# Redesigning a Minibinder Against TonB, One Variant at a Time

The target is the energy transducer TonB from Burkholderiales, possibly just one domain of it.

Target sequence: MEEEGTVSLRFLVGADGKVIQSEVEKSSGFKRLDEAARAGLSKCAFKPATVDGKPEQGWASMKYTWRLE

Starting minibinder: SNALLSLLAAALQAILTVIPVFREMGVKKLRQTMTDENTGNTVTIDLEFDENGEDISATVVAVDADGNEEVFDLTYDEMRDLFEELESQ

Every structure and every binding outcome in this talk is computed, not measured, and any of them could be wrong.

## Variant 1: A14→V

Binding with A14→V is predicted to improve by a wide margin, so V14 joins the incumbent. Position 14 sits in the binder's first helix, where the alanine rests against the target's L41 and Y64. Valine keeps both neighbours and adds the target's A37. Elsewhere, the binder's D36 now touches M62 of the target. A likely reason for the gain is that valine's larger nonpolar side chain covers more of a greasy patch than alanine's single methyl can.

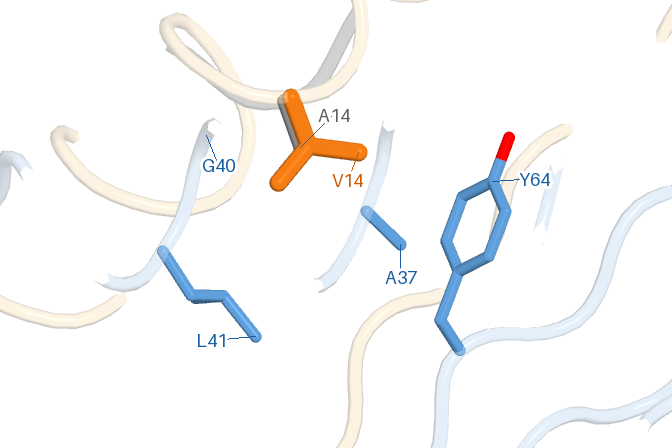
Close-up of A14→V, with the old side chain in gray, the new one in orange and target residues A37, G40, L41 and Y64 in blue. Each close-up shows one of several predicted models, with close polar atoms joined by dashes; the description keeps to bonds found in a majority of the models.

## Variant 2: T33→I

The computed verdict on T33→I is unchanged binding, and the incumbent keeps T33. This residue lies in the binder's first strand, which pairs with a strand of the target. Its contact is a hydrogen bond from its own backbone to the backbone of the target's T65, and that bond is still there with isoleucine. Since the substitution changes only the side chain, and the listed contact doesn't depend on the side chain, a level result seems reasonable.

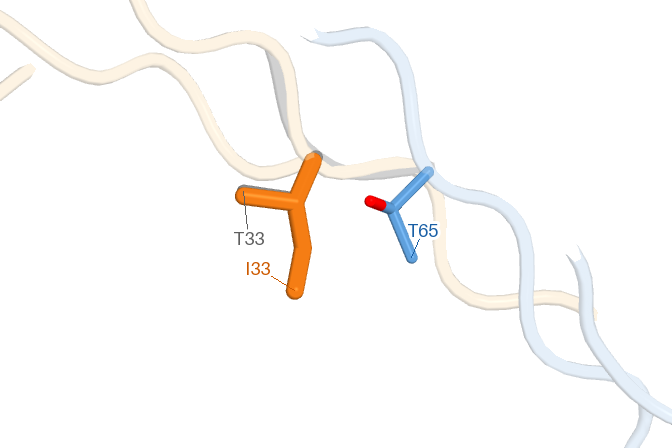
Close-up of T33→I beside target residue T65.

## Variant 3: A10→L, R31→N and E87→K

The sequence containing A10→L, R31→N and E87→K is predicted to bind the target far more loosely, and the incumbent stands. In helix 1, L10 keeps A10's contact with the target's F46 and adds L41 and C44. In strand 1, N31 preserves the backbone pairing with R67 but gives up arginine's positive charge. In helix 2, E87 sits only loosely near K43, C44 and A45, and K87 has no lasting contact at all. The binder's loop also suffers: E37 loses M62, and N38 loses its hydrogen bond to the backbone of S61.

One possible factor is charge. With R31 gone, the binder's acidic D46 is left close to the target's acidic E69. Three substitutions arrive together, though, so none can be singled out.

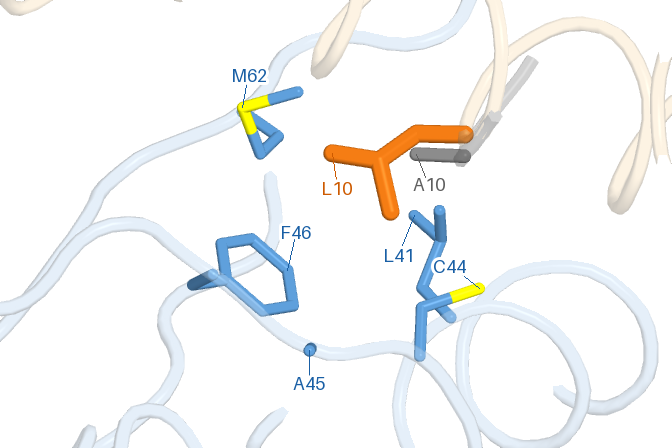
Close-up of A10→L, with target residues L41, C44, A45, F46 and M62.

## Variant 4: M34→L

M34→L against the incumbent: predicted to be stronger. L34 is carried forward alongside V14. Position 34 is in strand 1, facing the target's L41, M62 and Y64, and leucine touches the same three residues as methionine. Around it, A10 gains C44 and N38 gains a hydrogen bond to the backbone of W59, while E37 loses M62. Leucine is nonpolar and suits these neighbours, but so is methionine, and the direct contacts don't separate the two. The gain may owe something to the shifts nearby.

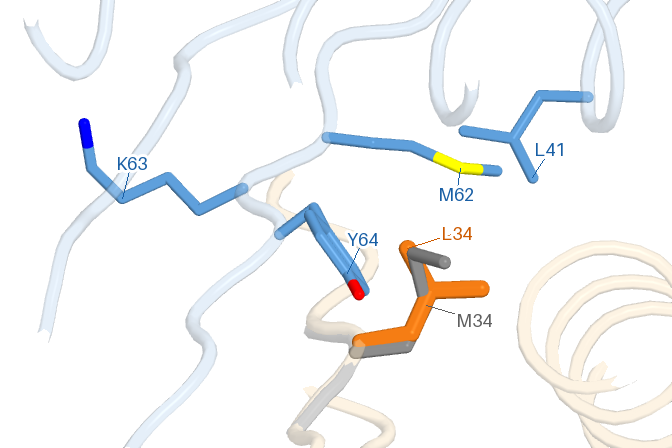
Close-up of M34→L, with target residues L41, M62, K63 and Y64.

## Variant 5: V18→P

Predicted affinity for the target after V18→P: reduced. The incumbent keeps V18. This is helix 1 again, one turn beyond V14, where valine packs against the target's L33. Proline loses L33 and touches A36 instead. Proline also lacks the backbone hydrogen that helices use to hold themselves together, so the likely cost is a disturbed helix as well as a lost contact.

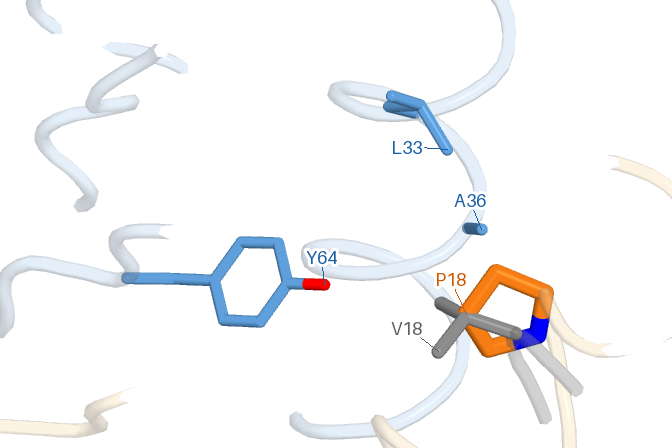
Close-up of V18→P, with target residues L33, A36 and Y64.

## Variant 6: K28→R

Binding with K28→R is predicted to hold steady, and the incumbent is unchanged. K28 is in the loop between helix 1 and strand 1, and its side chain has no lasting contact with the target. Neither does arginine's. The substitution also keeps the positive charge, so there is little here for the target to notice.

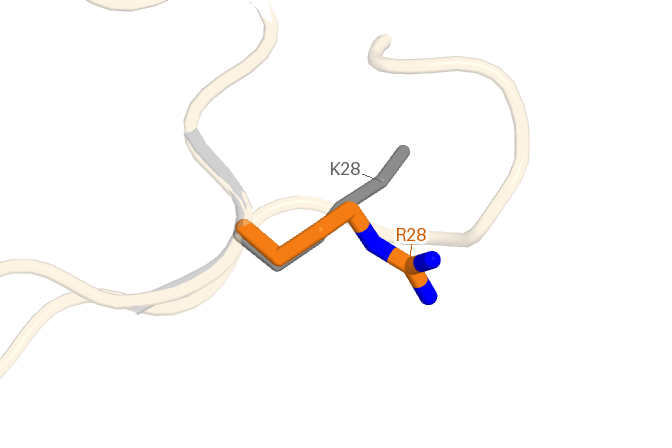
Close-up of K28→R, where no target residue is close enough to be drawn.

## Variant 7: V18→Y, K29→I and L30→Q

The predicted verdict on V18→Y, K29→I and L30→Q together is reduced binding, so all three are dropped. Y18 gives up the target's L33 for A36, the same exchange seen with proline. K29 starts strand 1, pairing through its backbone with E69 and lying against it; I29 rests on L68 instead. L30 only grazes R67 and L68, whereas Q30 packs on R67 and bonds to its backbone.

K28 takes over a backbone bond to E69, and A3 reaches K47, but Q13, T17 and V21 each lose a helix contact. The new contacts evidently don't compensate in the prediction. Losing lysine's positive charge beside acidic E69 may contribute, though the trio can't be untangled.

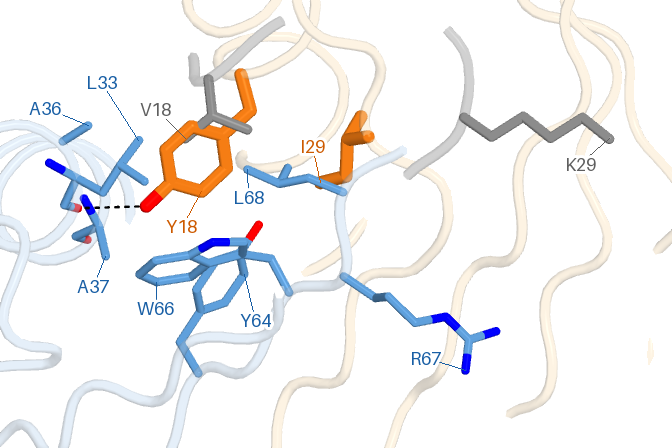
Close-up of V18→Y and K29→I, with target residues L33, A36, A37, Y64, W66, R67 and L68.

## Variant 8: R23→A, R31→E and L34→M

The sequence containing R23→A, R31→E and L34→M is predicted to bind the target more loosely, and the incumbent stays. R23, in helix 1, has no lasting target contact before or after. M34 restores the earlier methionine and touches the same L41, M62 and Y64. At position 31, the backbone pairing with R67 survives, and the new glutamate forms a salt bridge with R67 where arginine had faced a like charge.

That sounds helpful, but E31 also sits near E69, acid against acid, which may offset it. A10's contact with C44 and N38's bond to W59 disappear too. Which substitution matters most stays open.

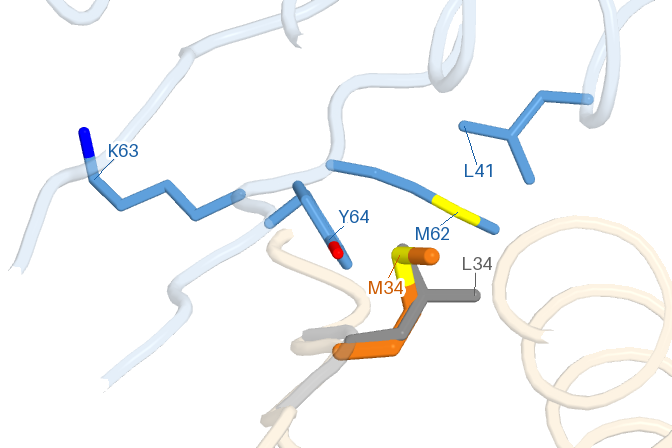
Close-up of L34→M, with target residues L41, M62, K63 and Y64.

## Variant 9: T33→I

T33→I against the incumbent: predicted equivalent. This substitution has appeared before, but now it is made in a binder that also carries L34. T33 remains in the incumbent. As before, the backbone bond to the target's T65 is present with either residue, and isoleucine adds no listed contact. The same inference applies: the strand pairing here appears indifferent to this change of side chain.

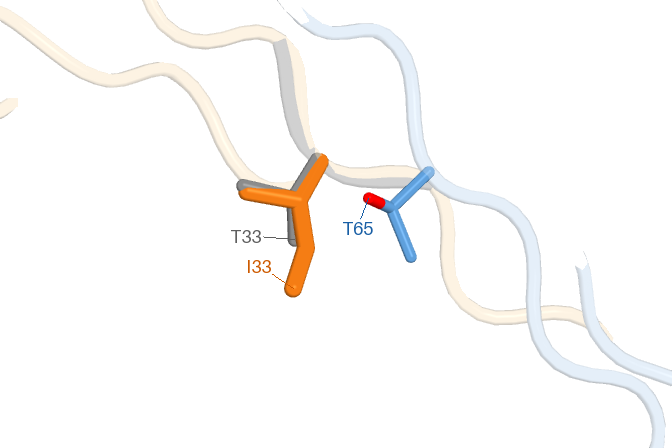
Close-up of T33→I in the updated binder, with target residue T65.

## Variant 10: V63→E

Predicted affinity for the target after V63→E: unchanged. The incumbent keeps V63. This position is in the binder's third strand, away from the interface, and neither valine nor glutamate makes a lasting target contact. Swapping a nonpolar side chain for a charged one is a drastic change chemically, but with no target residue nearby, it probably has little direct influence on the interface.

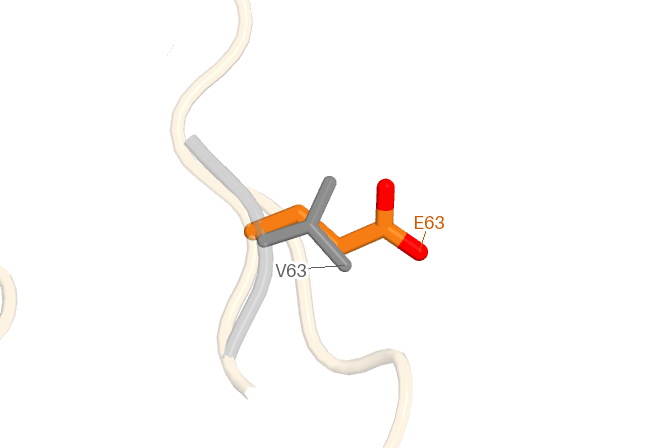
Close-up of V63→E, where no target residue is close enough to be drawn.

## Variant 11: E37→D

Binding with E37→D is predicted to stay level, so E37 remains. The residue sits in the loop after strand 1. Its backbone bonds to the target's S61, and its acidic side chain forms a salt bridge with K63. Aspartate keeps both, along with packing on S61, and loses only the packing on K63. The two acids carry the same charge, which plausibly explains why the shorter one serves as well.

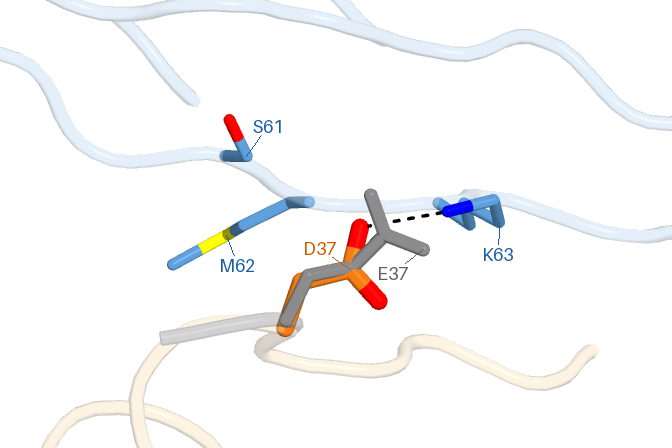
Close-up of E37→D, with target residues S61, M62 and K63.

## Variant 12: V27→L, L30→E and T33→L

The predicted verdict on V27→L, L30→E and T33→L is greatly reduced binding, and none is kept. Yet the listed contacts look almost intact. L27, in the loop before strand 1, still packs on the target's L68. E30 rests on L68 where leucine only grazed it and R67. L33 retains the backbone bond to T65.

So the contacts don't explain the size of the drop. One suspicion is E30, which sets a charged side chain against nonpolar L68, but nothing here isolates it.

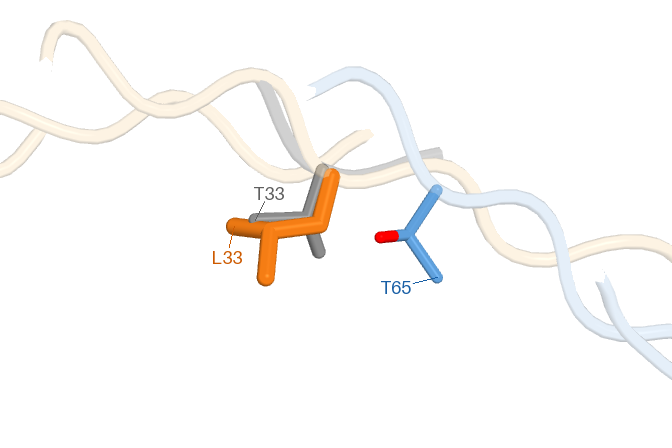
Close-up of T33→L beside target residue T65.

## Variant 13: A10→E

The sequence containing A10→E is predicted to bind the target with unchanged tightness, and A10 stays in the incumbent. In helix 1, alanine touches the target's C44 and F46; glutamate keeps both and reaches L41. Against that, L7 loses M62 and N38 loses its bond to the backbone of W59. Gains and losses may roughly cancel. This position evidently tolerates a charged side chain in the prediction.

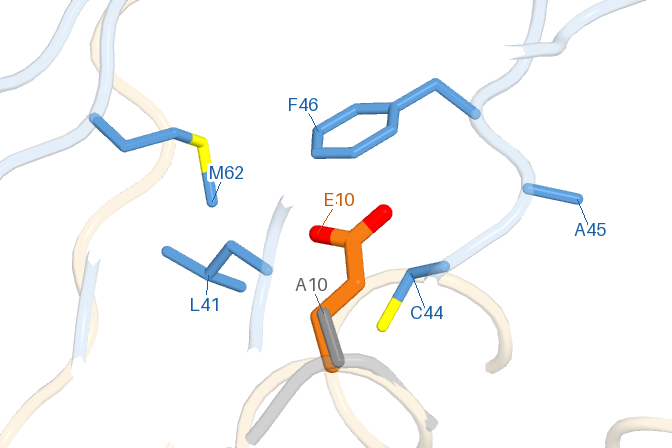
Close-up of A10→E, with target residues L41, C44, A45, F46 and M62.

## Variant 14: F22→E, L30→S and R31→L

F22→E, L30→S and R31→L against the incumbent: predicted weaker. The incumbent is retained. F22, near the end of helix 1, packs on the target's L33, W66 and L68, while E22 just brushes L33. S30 loses even leucine's light touch on R67 and L68. L31 loses the backbone pairing with R67. Q13 and V14 pick up K43 and G40, but N38 loses W59.

Putting a charge where an aromatic ring met nonpolar residues is a plausible cost, as is the broken strand pairing. The two can't be weighed separately.

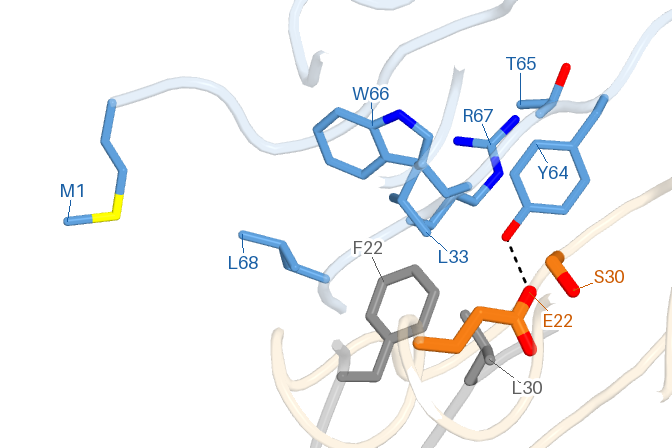
Close-up of F22→E and L30→S, with target residues M1, L33, Y64, T65, W66, R67 and L68.

## Variant 15: K29→Y, N38→T and D46→E

Predicted affinity for the target after K29→Y, N38→T and D46→E: reduced. All three are left behind. Y29 keeps the backbone bond to E69 and still packs on it, but without lysine's positive charge. N38, in the loop after strand 1, bonds through its side chain to the backbones of W59 and S61 and packs on A60; T38 has only faint contact with A60 and S61. D46, in strand 2, sits near like-charged E69, and E46 moves out of range.

The lost asparagine bonds are a reasonable suspect, but the combination leaves that unproven.

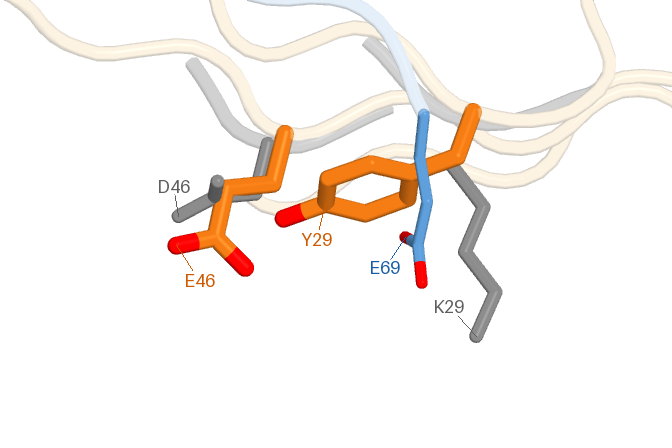
Close-up of K29→Y and D46→E beside target residue E69.

## Variant 16: A3→W, F22→I and M25→L

Binding with A3→W, F22→I and M25→L is predicted to hold, and the incumbent doesn't change. All three are in helix 1. A3 lightly touches K47, and W3 touches nothing lastingly. I22 gives up most of phenylalanine's packing, keeping a faint contact with L68. L25 retains M1 and adds F30.

Further along, T17 gains G40 and a hydrogen bond to the backbone of A36, and Q13 gains K43, while L7, A10 and L34 each lose a contact. The level result may reflect these offsetting changes. It doesn't show that each substitution is harmless alone.

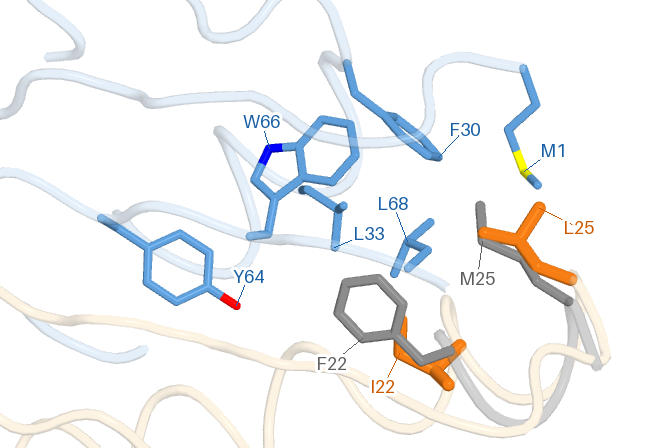
Close-up of F22→I and M25→L, with target residues M1, F30, L33, Y64, W66 and L68.

## Variant 17: Q32→F

The predicted verdict on Q32→F is sharply reduced binding, so Q32 stays. In strand 1, glutamine both packs on the target's Y64 and hydrogen-bonds to it. Phenylalanine keeps the packing but can't make the bond, and V21's new contact with F30 doesn't make up for it. This substitution stands alone, so the drop belongs to it. The lost polar contact is the likeliest reason the contacts offer.

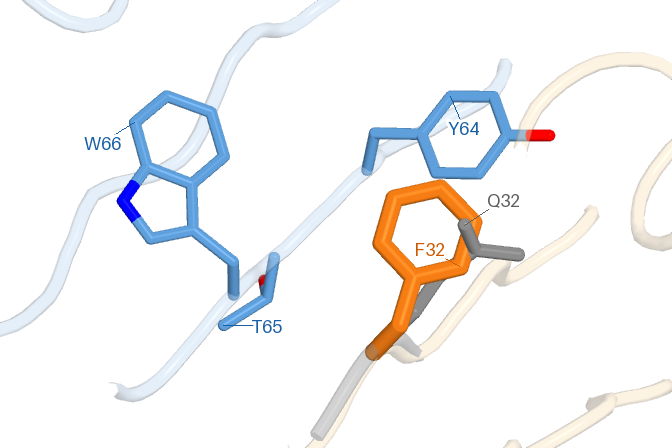
Close-up of Q32→F, with target residues Y64, T65 and W66.

## Variant 18: L34→Y

The sequence containing L34→Y is predicted to bind the target more loosely, and L34 is kept. Leucine packs on L41, M62 and Y64; tyrosine holds only Y64. V14 loses Y64 in turn, though it gains G40, and Q13 gains K43. Tyrosine is bulkier and carries a polar hydroxyl, so it probably fits this nonpolar spot less well.

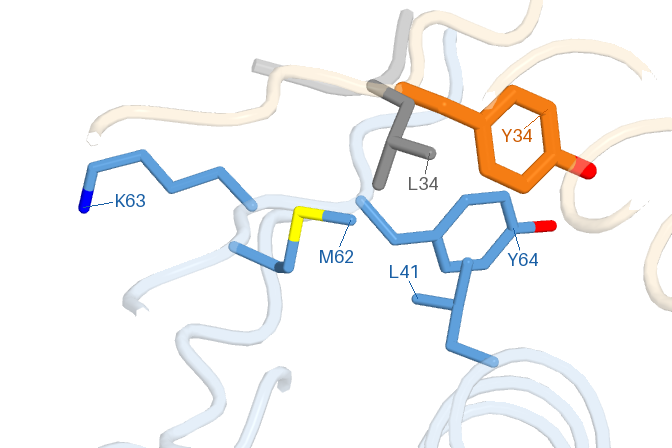
Close-up of L34→Y, with target residues L41, M62, K63 and Y64.

## Variant 19: K28→R, T33→I and F83→K

K28→R, T33→I and F83→K against the incumbent: predicted stronger. All three are carried forward. R28 still has no lasting target contact, and I33 keeps the backbone bond to T65. F83 lies in helix 2 away from the target, and K83 makes no lasting contact either.

The contacts therefore don't explain the gain. K28→R and T33→I each came out level alone, which points towards F83→K, but that substitution is never tested by itself, and the three may act together.

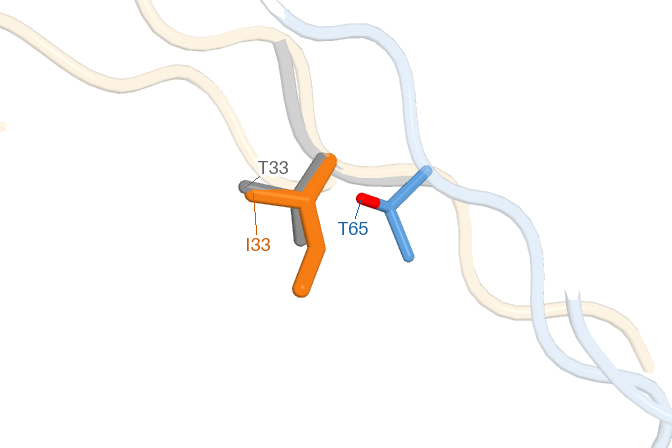
Close-up of T33→I, from the three-substitution variant, beside target residue T65.

## The final design

The last incumbent is the overall best, predicted to bind far more strongly than the starting design. It carries A14→V, K28→R, T33→I, M34→L and F83→K.

Final sequence: SNALLSLLAAALQVILTVIPVFREMGVRKLRQILTDENTGNTVTIDLEFDENGEDISATVVAVDADGNEEVFDLTYDEMRDLKEELESQ

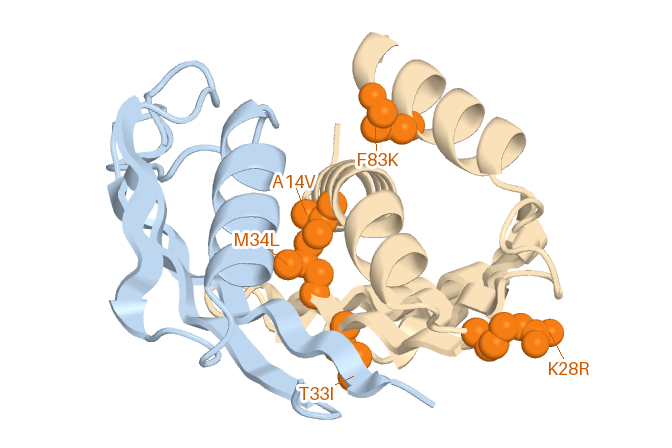
The whole final complex, with the target in pale blue, the binder in pale orange and the side chains that differ from the start as orange spheres.

## What this target wants from a binder

The predictions favor a nonpolar face on helix 1. V14 and V18 meet the target's L33, L41 and Y64, and F22 covers M1, L33, W66 and L68. Valine beats alanine at 14. At 18, proline loses alone and tyrosine loses in company. Position 22 should probably avoid charge, though glutamate was tried only in a group, and isoleucine passed in one. Position 10 is more forgiving: glutamate there is neutral, while leucine's poor result came with two other changes.

Strand 1 supplies the second half of the interface, pairing its backbone with the target from S61 to E69. Position 34 favors leucine, with methionine behind it and tyrosine a poor choice. Position 32 wants glutamine, which can both pack on and hydrogen-bond to Y64; phenylalanine is the clearest thing to avoid. Position 33 accepts threonine or isoleucine.

Charge deserves care near the target's E69. Keeping K29 and R31 looks prudent, since every variant that replaces either is predicted to be weaker, but always with other substitutions alongside. In the next loop, an acid at 37 suits K63, with glutamate and aspartate equivalent, and N38 is worth keeping for its bonds to the target's backbone, again with that doubt.

Finally, positions without target contact aren't all alike. V63→E is neutral, yet the variant with F83→K improves for reasons the interface doesn't reveal.